Designing a minibinder against a DinB family protein

The target is a DinB family protein from Alicyclobacillaceae, possibly a single domain of it.

Target sequence: MTKVAPFADAWLRHRLITSDILDGLTDDHALEFKPWDGAMSLRELVVHMLVAADMFTSTVQNGSFSRPNPDALPKPTTLAELRAATHDFTNRTKDQLASISDETYDKMIDTTQVFGQPLPAHALLGIMKDHEIHHKGQLFVYGRMLGMEKMPPIVRRTI

Starting binder sequence: RRLSRREKEELLLRLFPRMRRAYDFLFGDDDFDEFWLQILFDLAYFAFRRFFKDDDDQEEYEEIFARLRRRFLRFVRRRRRRR

The predicted pose of the binder on its target:
């Protein structure tokens, strides 16, 4: 069992709750919902979560931050497309995490360009998970404001 | 031990030059995308919270960071408009 495996399991349990929330939505107009002026729309919030996790796991794998590929950004226009993007990014991030060796997990990653100093890979992953949980909490509020009566639990018992 | 408000502000002001350099590194001079800017600020915030959390005065840190975020957004938007 790798050092990353318990982390990857915990991260995935949170991500799957995001997917559960998306599965409860029924109207494509949900994608444009903003709870106040200047908030991210639901679509923007979810894509933000997917891309941020992907950027952090890629940074760990590459040993440094790299410029994102704008053509690889998901641009969903329906709930079905948003769910598909969520599924695809979740599998990609899961596979990337599974590939992180114990050596890489403990390695100092050159994040100087973004954070002003190098950080250990496990610290970058911790930041990634904190960010995921924070925005997942926001997504619960979006779901309730959109009228979802049954919400998934805040802790997922199974994968 | 708690940091004073002034000490908290001085610590956080060092984030502005790093955020500007991070933006230039990730997006270059020709691109501006508020989506990526939001990711950058969220990640910087959580990095700061993880590595500089030595004070239980959460609200004061949030206020100072919000001011620095707004300052950086104005800087980035001015650069974008010059193009």
């Amino acid at each position: 069992m790798t050092k990353v495996a318990p982390f990857a399991d915990a991260w995935l349990r949170h991500r799957l709750i995001t997917s559960d929330i998306l599965d409860g939505l029924t109207d494509d107009h949900a994608l444009e919902f903003k709870p106040w002026d200047g908030a991210m729309s639901l679509r923007e919030l979810v894509v933000h979560m997917l891309v941020a996790a992907d950027m952090f796991t890629s940074t760990v794998q590459n040993g440094s931050f790299s410029r994102p590929n704008p053509d690889a950004l998901p641009k969903p226009t329906t709930l079905a497309e948003l769910r598909a993007a969520t599924h695809d990014f979740t599998n990609r991030t899961k596979d990337q995490l599974a590939s992180i060796s114990d050596e890489t997990y403990d390695k100092m990653i050159d994040t100087t360009q973004v954070f002003g100093q190098p950080l250990p890979a496990h610290a970058l992953l911790g930041i990634m998970k904190d960010h995921e949980i924070h925005h997942k909490g926001q997504l619960f509020v979006y779901g309730r404001m959109l009228g979802m009566e049954k919400m998934p639990p805040i802790v997922r018992r199974t994968i | 031990r708690r940091l004073s408000r002034r000490e908290k502000e001085e610590l956080l002001l060092r984030l502005f030059p790093r955020m500007r350099r991070a933006y230039d590194f990730l997006f270059g001079d020709d691109d501006f995308d508020e989506f990526w800017l939001q990711i950058l600020f969220d990640l910087a915030y959580f990095a700061f919270r993880r590595f500089f959390k030595d004070d239980d005065d959460q609200e004061e840190y949030e206020e100072i960071f919000a001011r620095l975020r707004r300052r950086f957004l104005r800087f980035v938007r001015r650069r974008r408009r010059r193009r």

Every structure and binding outcome described here comes from prediction, and none has been measured.

What happens when the binder receives Y61->F? Y61 sits in its third helix, and the starting design cannot be placed on the target reliably enough to say what this residue touches.

Prediction: The substitution is predicted to be strongly advantageous, and this variant becomes the current lead. The binder now settles into a defined position, although F61 itself makes no consistent contact with the target, so contacts do not explain the gain. Phenylalanine is tyrosine without the hydroxyl group, and the less polar ring may sit better within the binder's own fold.

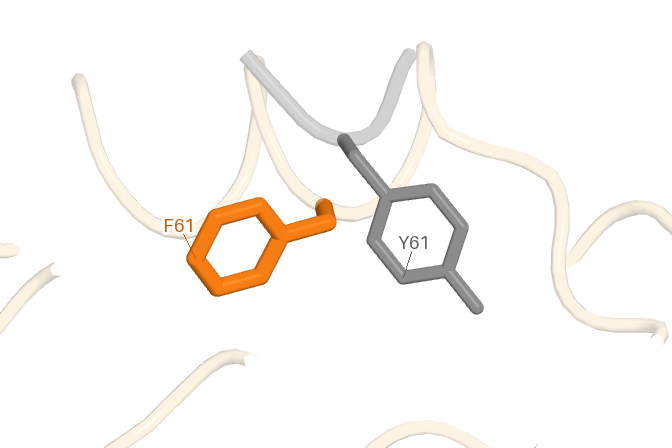
Close-up of Y61->F, with no target residue near enough to be drawn; in the close-ups the old side chain is gray, the new one orange and the target's residues blue. The close-ups each come from a single predicted structure, whose polar contacts are dashed; only those that persist from model to model count as bonds in the text.

How does the current lead respond to L43->Y together with F46->R? Both are in the binder's second helix, where L43 rests against the target's F56 and V114, and F46 lies against the target's I127, D130 and H131.

Prediction: The pair is predicted to be severely damaging and is not kept. The variant no longer has a reliable placement on the target. Tyrosine brings a bulky ring and a hydroxyl into a greasy site, while arginine replaces a broad aromatic face with a flexible, charged chain. Either could upset the fit, and their effects cannot be separated here.

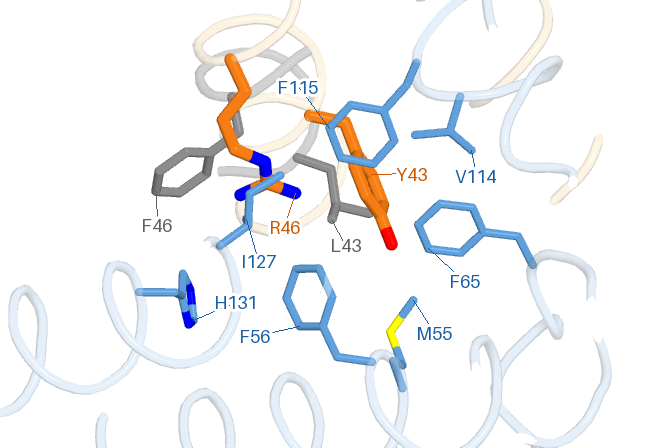
L43->Y and F46->R laid onto the earlier design's pose, with target residues including F56, V114, I127 and H131.

What does F27->L do in the binder's first helix? F27 lays its ring against the target's P68 and forms a backbone hydrogen bond with the target's R67.

Prediction: This one is predicted to be damaging, so F27 stays. L27 preserves the hydrogen bond but no longer reaches P68. The binder's L26 also loses the target's F65, and its W36 loses the target's P70. Aromatic rings stack well against proline, and leucine probably cannot supply the flat surface that holds this target loop.

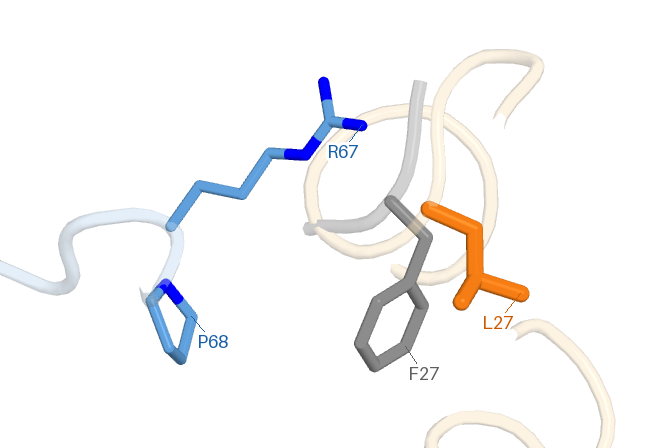
F27->L beside the target's R67 and P68.

What is the effect of A47->Q? The small methyl group of A47, in the binder's second helix, touches the target's F115.

Prediction: A large loss follows, with the substitution predicted to be highly damaging, and the current lead is unchanged. Q47 still touches F115 and even adds a hydrogen bond to its backbone. The likely problem is that a longer, polar side chain crowds a close nonpolar fit, at a cost the new hydrogen bond does not repay.

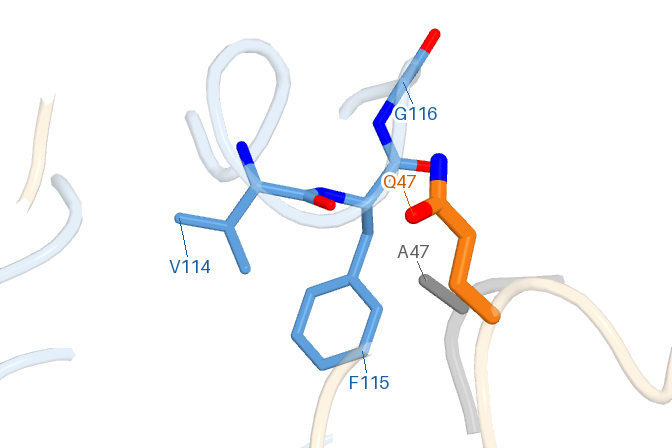
A47->Q with the target's V114, F115 and G116.

How do A44->I and L68->V fare together? A44 is in the binder's second helix and L68 in its third, and neither is in regular contact with the target.

Prediction: The combination is predicted to be advantageous, and both substitutions pass into the current lead. I44 reaches the target's V114, while V68 remains away from the interface. The binder's R18 now touches V114 as well and hydrogen bonds to the backbone of the target's Q113 and V114. In exchange, the binder's L43 gives up V114 and its W36 gives up the target's P70. Better coverage around V114 is a plausible reason for the gain, though neither substitution is tested alone.

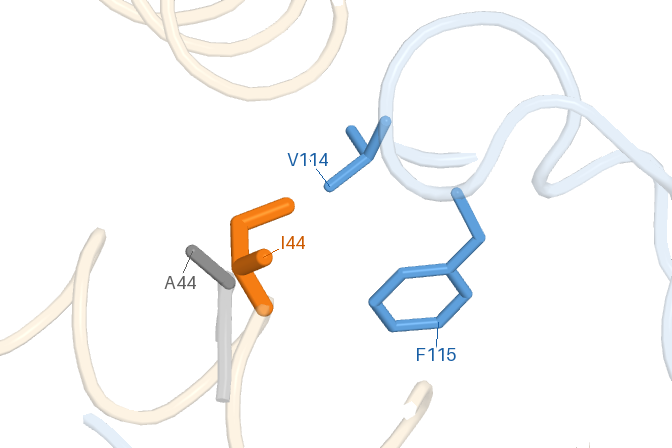
A44->I near the target's V114 and F115.

What comes of F25->M? From the binder's first helix, F25 contacts the target's F65, Q113 and V114 and makes a backbone hydrogen bond with the target's R67.

Prediction: Methionine here is predicted to be very damaging and is dropped. The variant cannot be positioned on the target with any confidence. Although methionine is hydrophobic, it is narrow and flexible, which suggests that a rigid ring is needed to bridge the target's F65 loop and the helix carrying V114.

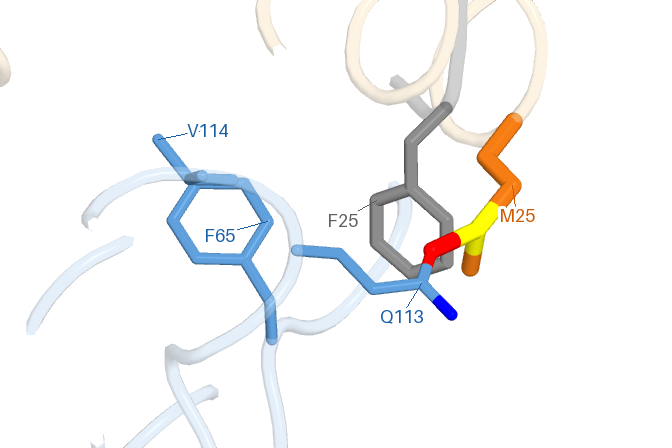
F25->M among the target's F65, Q113 and V114.

What about G28->P, in the loop after the binder's first helix? G28 only grazes the target's R67.

Prediction: Proline is predicted to be tolerated, with no clear gain, so the current lead keeps glycine. P28 sits more fully against R67. Elsewhere, the binder's I39 picks up the target's V51, while its F51 loses the target's L119. The loop seems able to accept a stiffer backbone, and the gains and losses may roughly cancel.

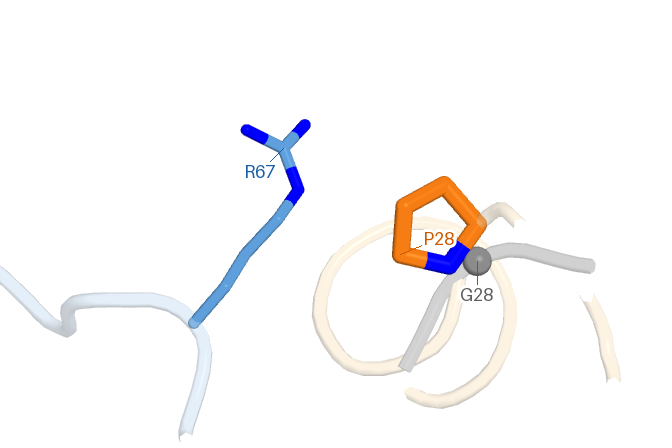
G28->P next to the target's R67.

How does the design fare with P17->D? P17 lies within the binder's first helix and has no lasting contact with the target.

Prediction: The substitution is predicted to be advantageous and is carried forward in the current lead. D17 does not engage the target either, and the binder's I39 merely shifts from the target's A52 to V51, so the contacts offer little explanation. Proline lacks the backbone NH that a helix uses for hydrogen bonding, and replacing it may steady the helix that presents the binder's R18 and F25.

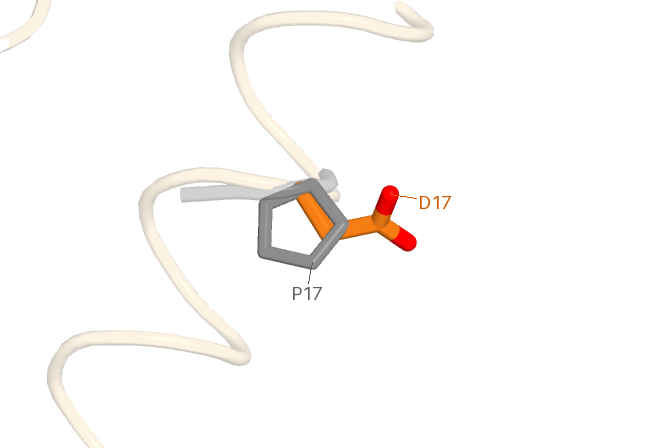
P17->D, with no target residue close enough to be drawn.

What follows from combining L12->Y with L43->M? L12, in the binder's first helix, stays clear of the interface, while L43 now sits against the target's F56 and F65.

Prediction: The two are predicted to be tolerated, leaving the design about level, and neither is adopted. Y12 also stays off the target. M43 keeps F56 and F65 and extends to the target's M55 and F115. The binder's W36, I39 and I44 gain the target's M55, A52 and F115, respectively. Flexible methionine appears to adapt to this hydrophobic patch, but the wider contact brings no evident benefit.

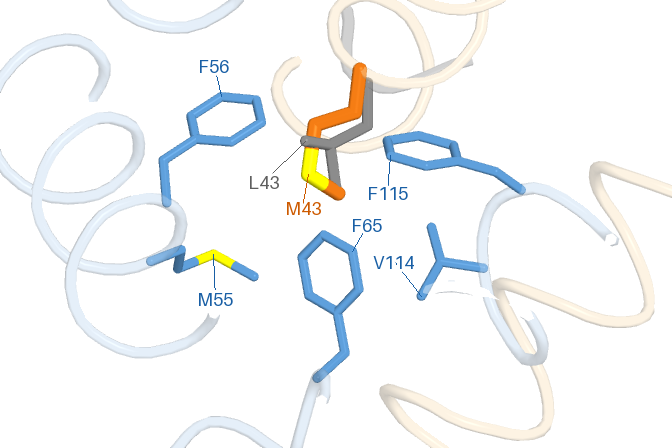
L43->M with the target's M55, F56, F65, V114 and F115.

What happens with A22->Y and A47->V in the same variant? A22, in the binder's first helix, touches the target's V114, and A47, in the second, touches the target's F115.

Prediction: Together they are predicted to be severely damaging, and both alanines remain. No dependable bound arrangement emerges. Each substitution adds bulk where the binder comes close to the target, so crowding is a likely cause. That would agree with the result for glutamine at binder position 47, but the blame cannot be assigned to either substitution here.

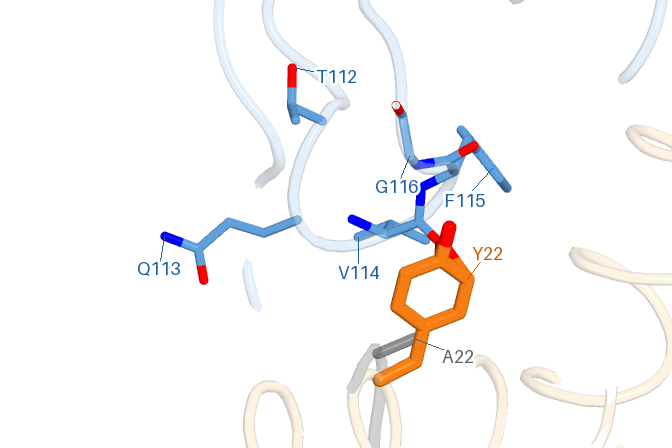
A22->Y beside the target's stretch from T112 to G116.

What is the result of R18->Q with I44->F? The binder's R18 hydrogen bonds to the backbone of the target's Q113 and V114 and lies along V114, F115 and G116. The binder's I44 by now only brushes V114.

Prediction: This variant is predicted to be tolerated, and the current lead stands. Q18 lies along the same stretch and keeps the hydrogen bond to V114, though not the one to Q113. F44 makes firmer contact with V114. The binder's F48 gains the target's F115 and its I39 moves from the target's V51 to A52, while its L43 and F46 lose the target's F65 and I127, respectively. Glutamine can also donate hydrogen bonds, so a positive charge may be unnecessary here, although F44 could be masking a cost.

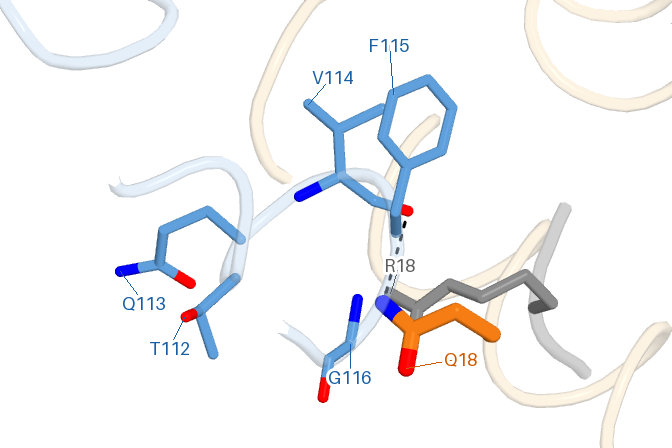
R18->Q with the target's T112, Q113, V114, F115 and G116.

What does L43->M do by itself? In the current lead, the binder's L43 is still in contact with the target's F56 and F65.

Prediction: Alone, methionine is predicted to be tolerated, without earning a place in the current lead. M43 holds both aromatic partners and adds the target's F115, while the binder's W36 gains the target's M55 and its I44 gains F115. Leucine and methionine are similar in size and hydrophobicity, and they seem to fill this site about equally well.

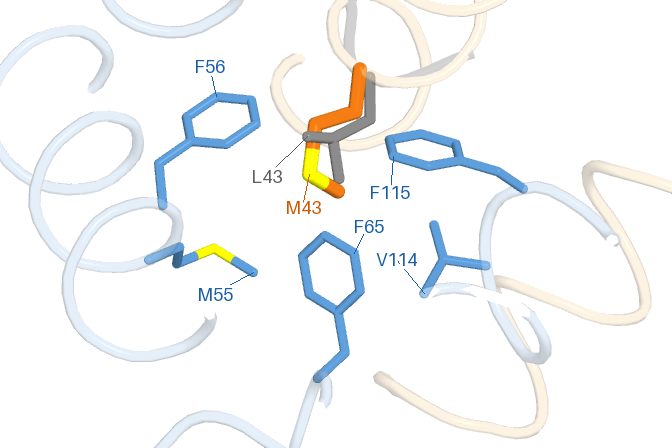
L43->M on its own, with target residues including F56, F65 and F115.

And if L43->M is paired with E62->D? The binder's L43 meets the target's F56 and F65, whereas E62, in the binder's third helix, makes no persistent contact.

Prediction: The outcome is essentially unchanged, with the pair predicted to be tolerated and not taken forward. M43 touches the target's M55, F56, F65 and F115. The binder's W36 again reaches M55, and its I44 and F48 reach F115. D62 stays off the target, and shortening an acidic side chain away from the interface probably matters little.

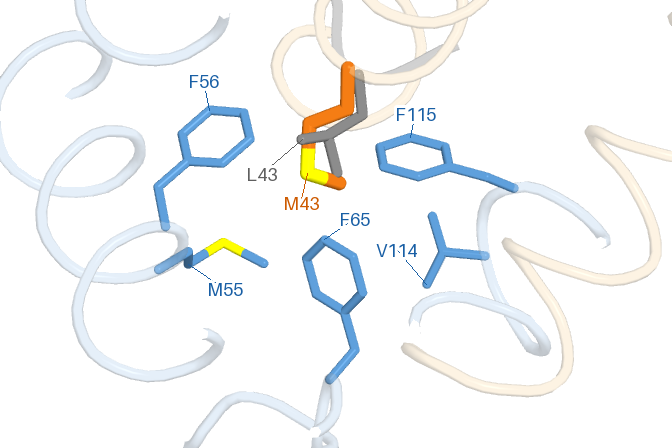
L43->M from the variant that also carries E62->D, with the target's M55, F56, F65, V114 and F115.

How do L43->I and A47->L work out together? These positions are a turn apart on the binder's second helix, with L43 against the target's F56 and F65 and A47 against the target's F115.

Prediction: The pairing is predicted to be damaging and is set aside. I43 retains F65 but loses F56, while L47 touches F115 and the target's I127. The binder's F48 and F51 gain F115, but its R18 loses the hydrogen bond to the target's V114 and its packing against V114 and G116. Extra bulk at position 47 may displace this part of the target, or isoleucine's branching near the backbone may suit position 43 poorly. The variant does not distinguish between the two.

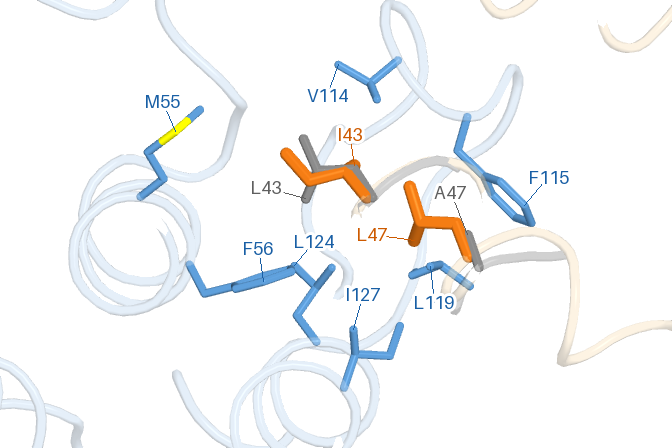
L43->I and A47->L with target residues including F56, V114, F115 and I127.

What is the effect of I39->H? I39, in the binder's second helix, nestles against the target's H48, V51 and M55.

Prediction: Histidine is predicted to be damaging, so isoleucine is retained. H39 touches the target's H48 and A52 but loses V51 and M55. Farther along, the binder's F52 gains the target's F115, Q117 and L119, which does not make up the difference. A flat, polar ring is probably a poor match for the nonpolar surface that isoleucine covers.

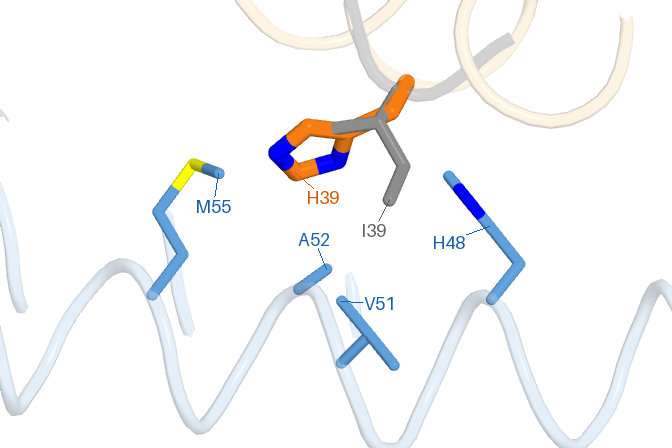
I39->H with the target's H48, V51, A52 and M55.

What does L26->A do? From the binder's first helix, L26 spans the target's P68 and V114.

Prediction: The substitution is predicted to be damaging and is not adopted. A26 touches the target's F65 and forms a backbone hydrogen bond with the target's R67, but it reaches neither former partner. The binder's F27 slips off P68, and its L43 loses F65. The binder's F27 and W36 gain R67, and its F52 gains the target's F115. Alanine seems too short to fill the space, letting the neighbouring contacts rearrange less favorably.

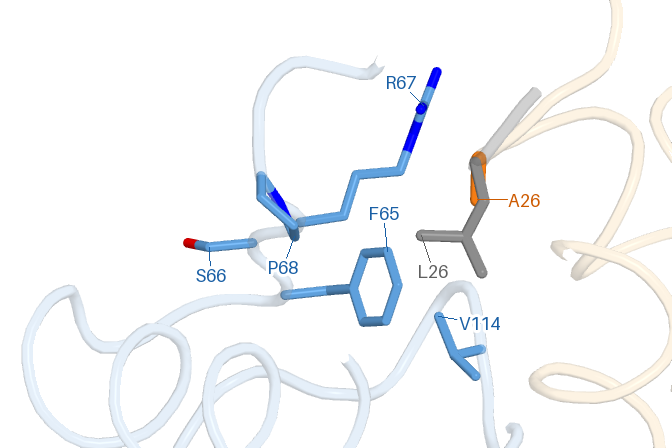
L26->A with target residues including F65, R67, P68 and V114.

Which design comes out best overall? It is the one carrying P17->D, A44->I, Y61->F and L68->V, predicted to be far better than the start and to have a well-defined interface.

Final binder sequence: RRLSRREKEELLLRLFDRMRRAYDFLFGDDDFDEFWLQILFDLIYFAFRRFFKDDDDQEEFEEIFARVRRRFLRFVRRRRRRR

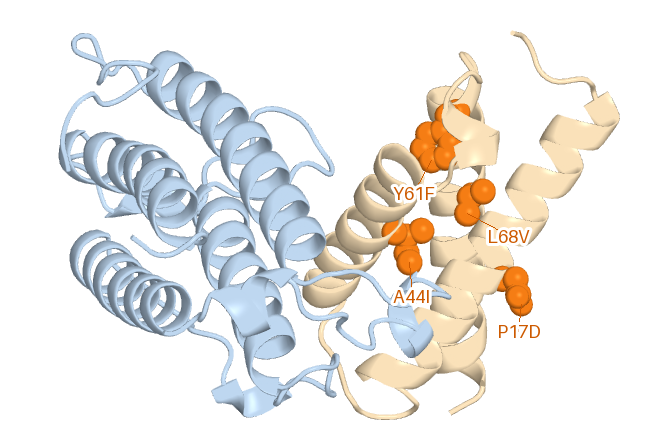
The whole final complex, with the target pale blue, the binder pale orange and the side chains that differ from the start as orange spheres.

What does this target want from a binder? The predictions favor a largely hydrophobic face built from the first two helices. On the first, they favor aromatic rings at binder positions 25 and 27, against the target's F65 and P68, with a leucine-sized side chain at 26. A hydrogen bond donor at 18 suits the target's backbone around V114. Alanine at 22 is the safer choice, although it is only changed alongside another residue.

On the second helix, the predictions favor a nonpolar side chain such as isoleucine at 39, leucine or methionine at 43, and a small residue at 47 facing the target's F115. The binder's F46 covers the target's I127, D130, H131 and H134, and is replaced only in a damaging pair. Other modelled contacts go untested. The binder's F35, W36 and F51 provide aromatic packing, its D42 hydrogen bonds to the target's H48, H131 and H135, and its R50 forms a salt bridge with the target's D130.

Away from the interface, the predictions favor phenylalanine over tyrosine at binder position 61 and aspartate over proline at 17, probably for the sake of the binder's own fold. They argue against removing the rings at 25 and 27, shrinking 26, putting a polar ring at 39, enlarging 47, or assuming that added contacts make a better design.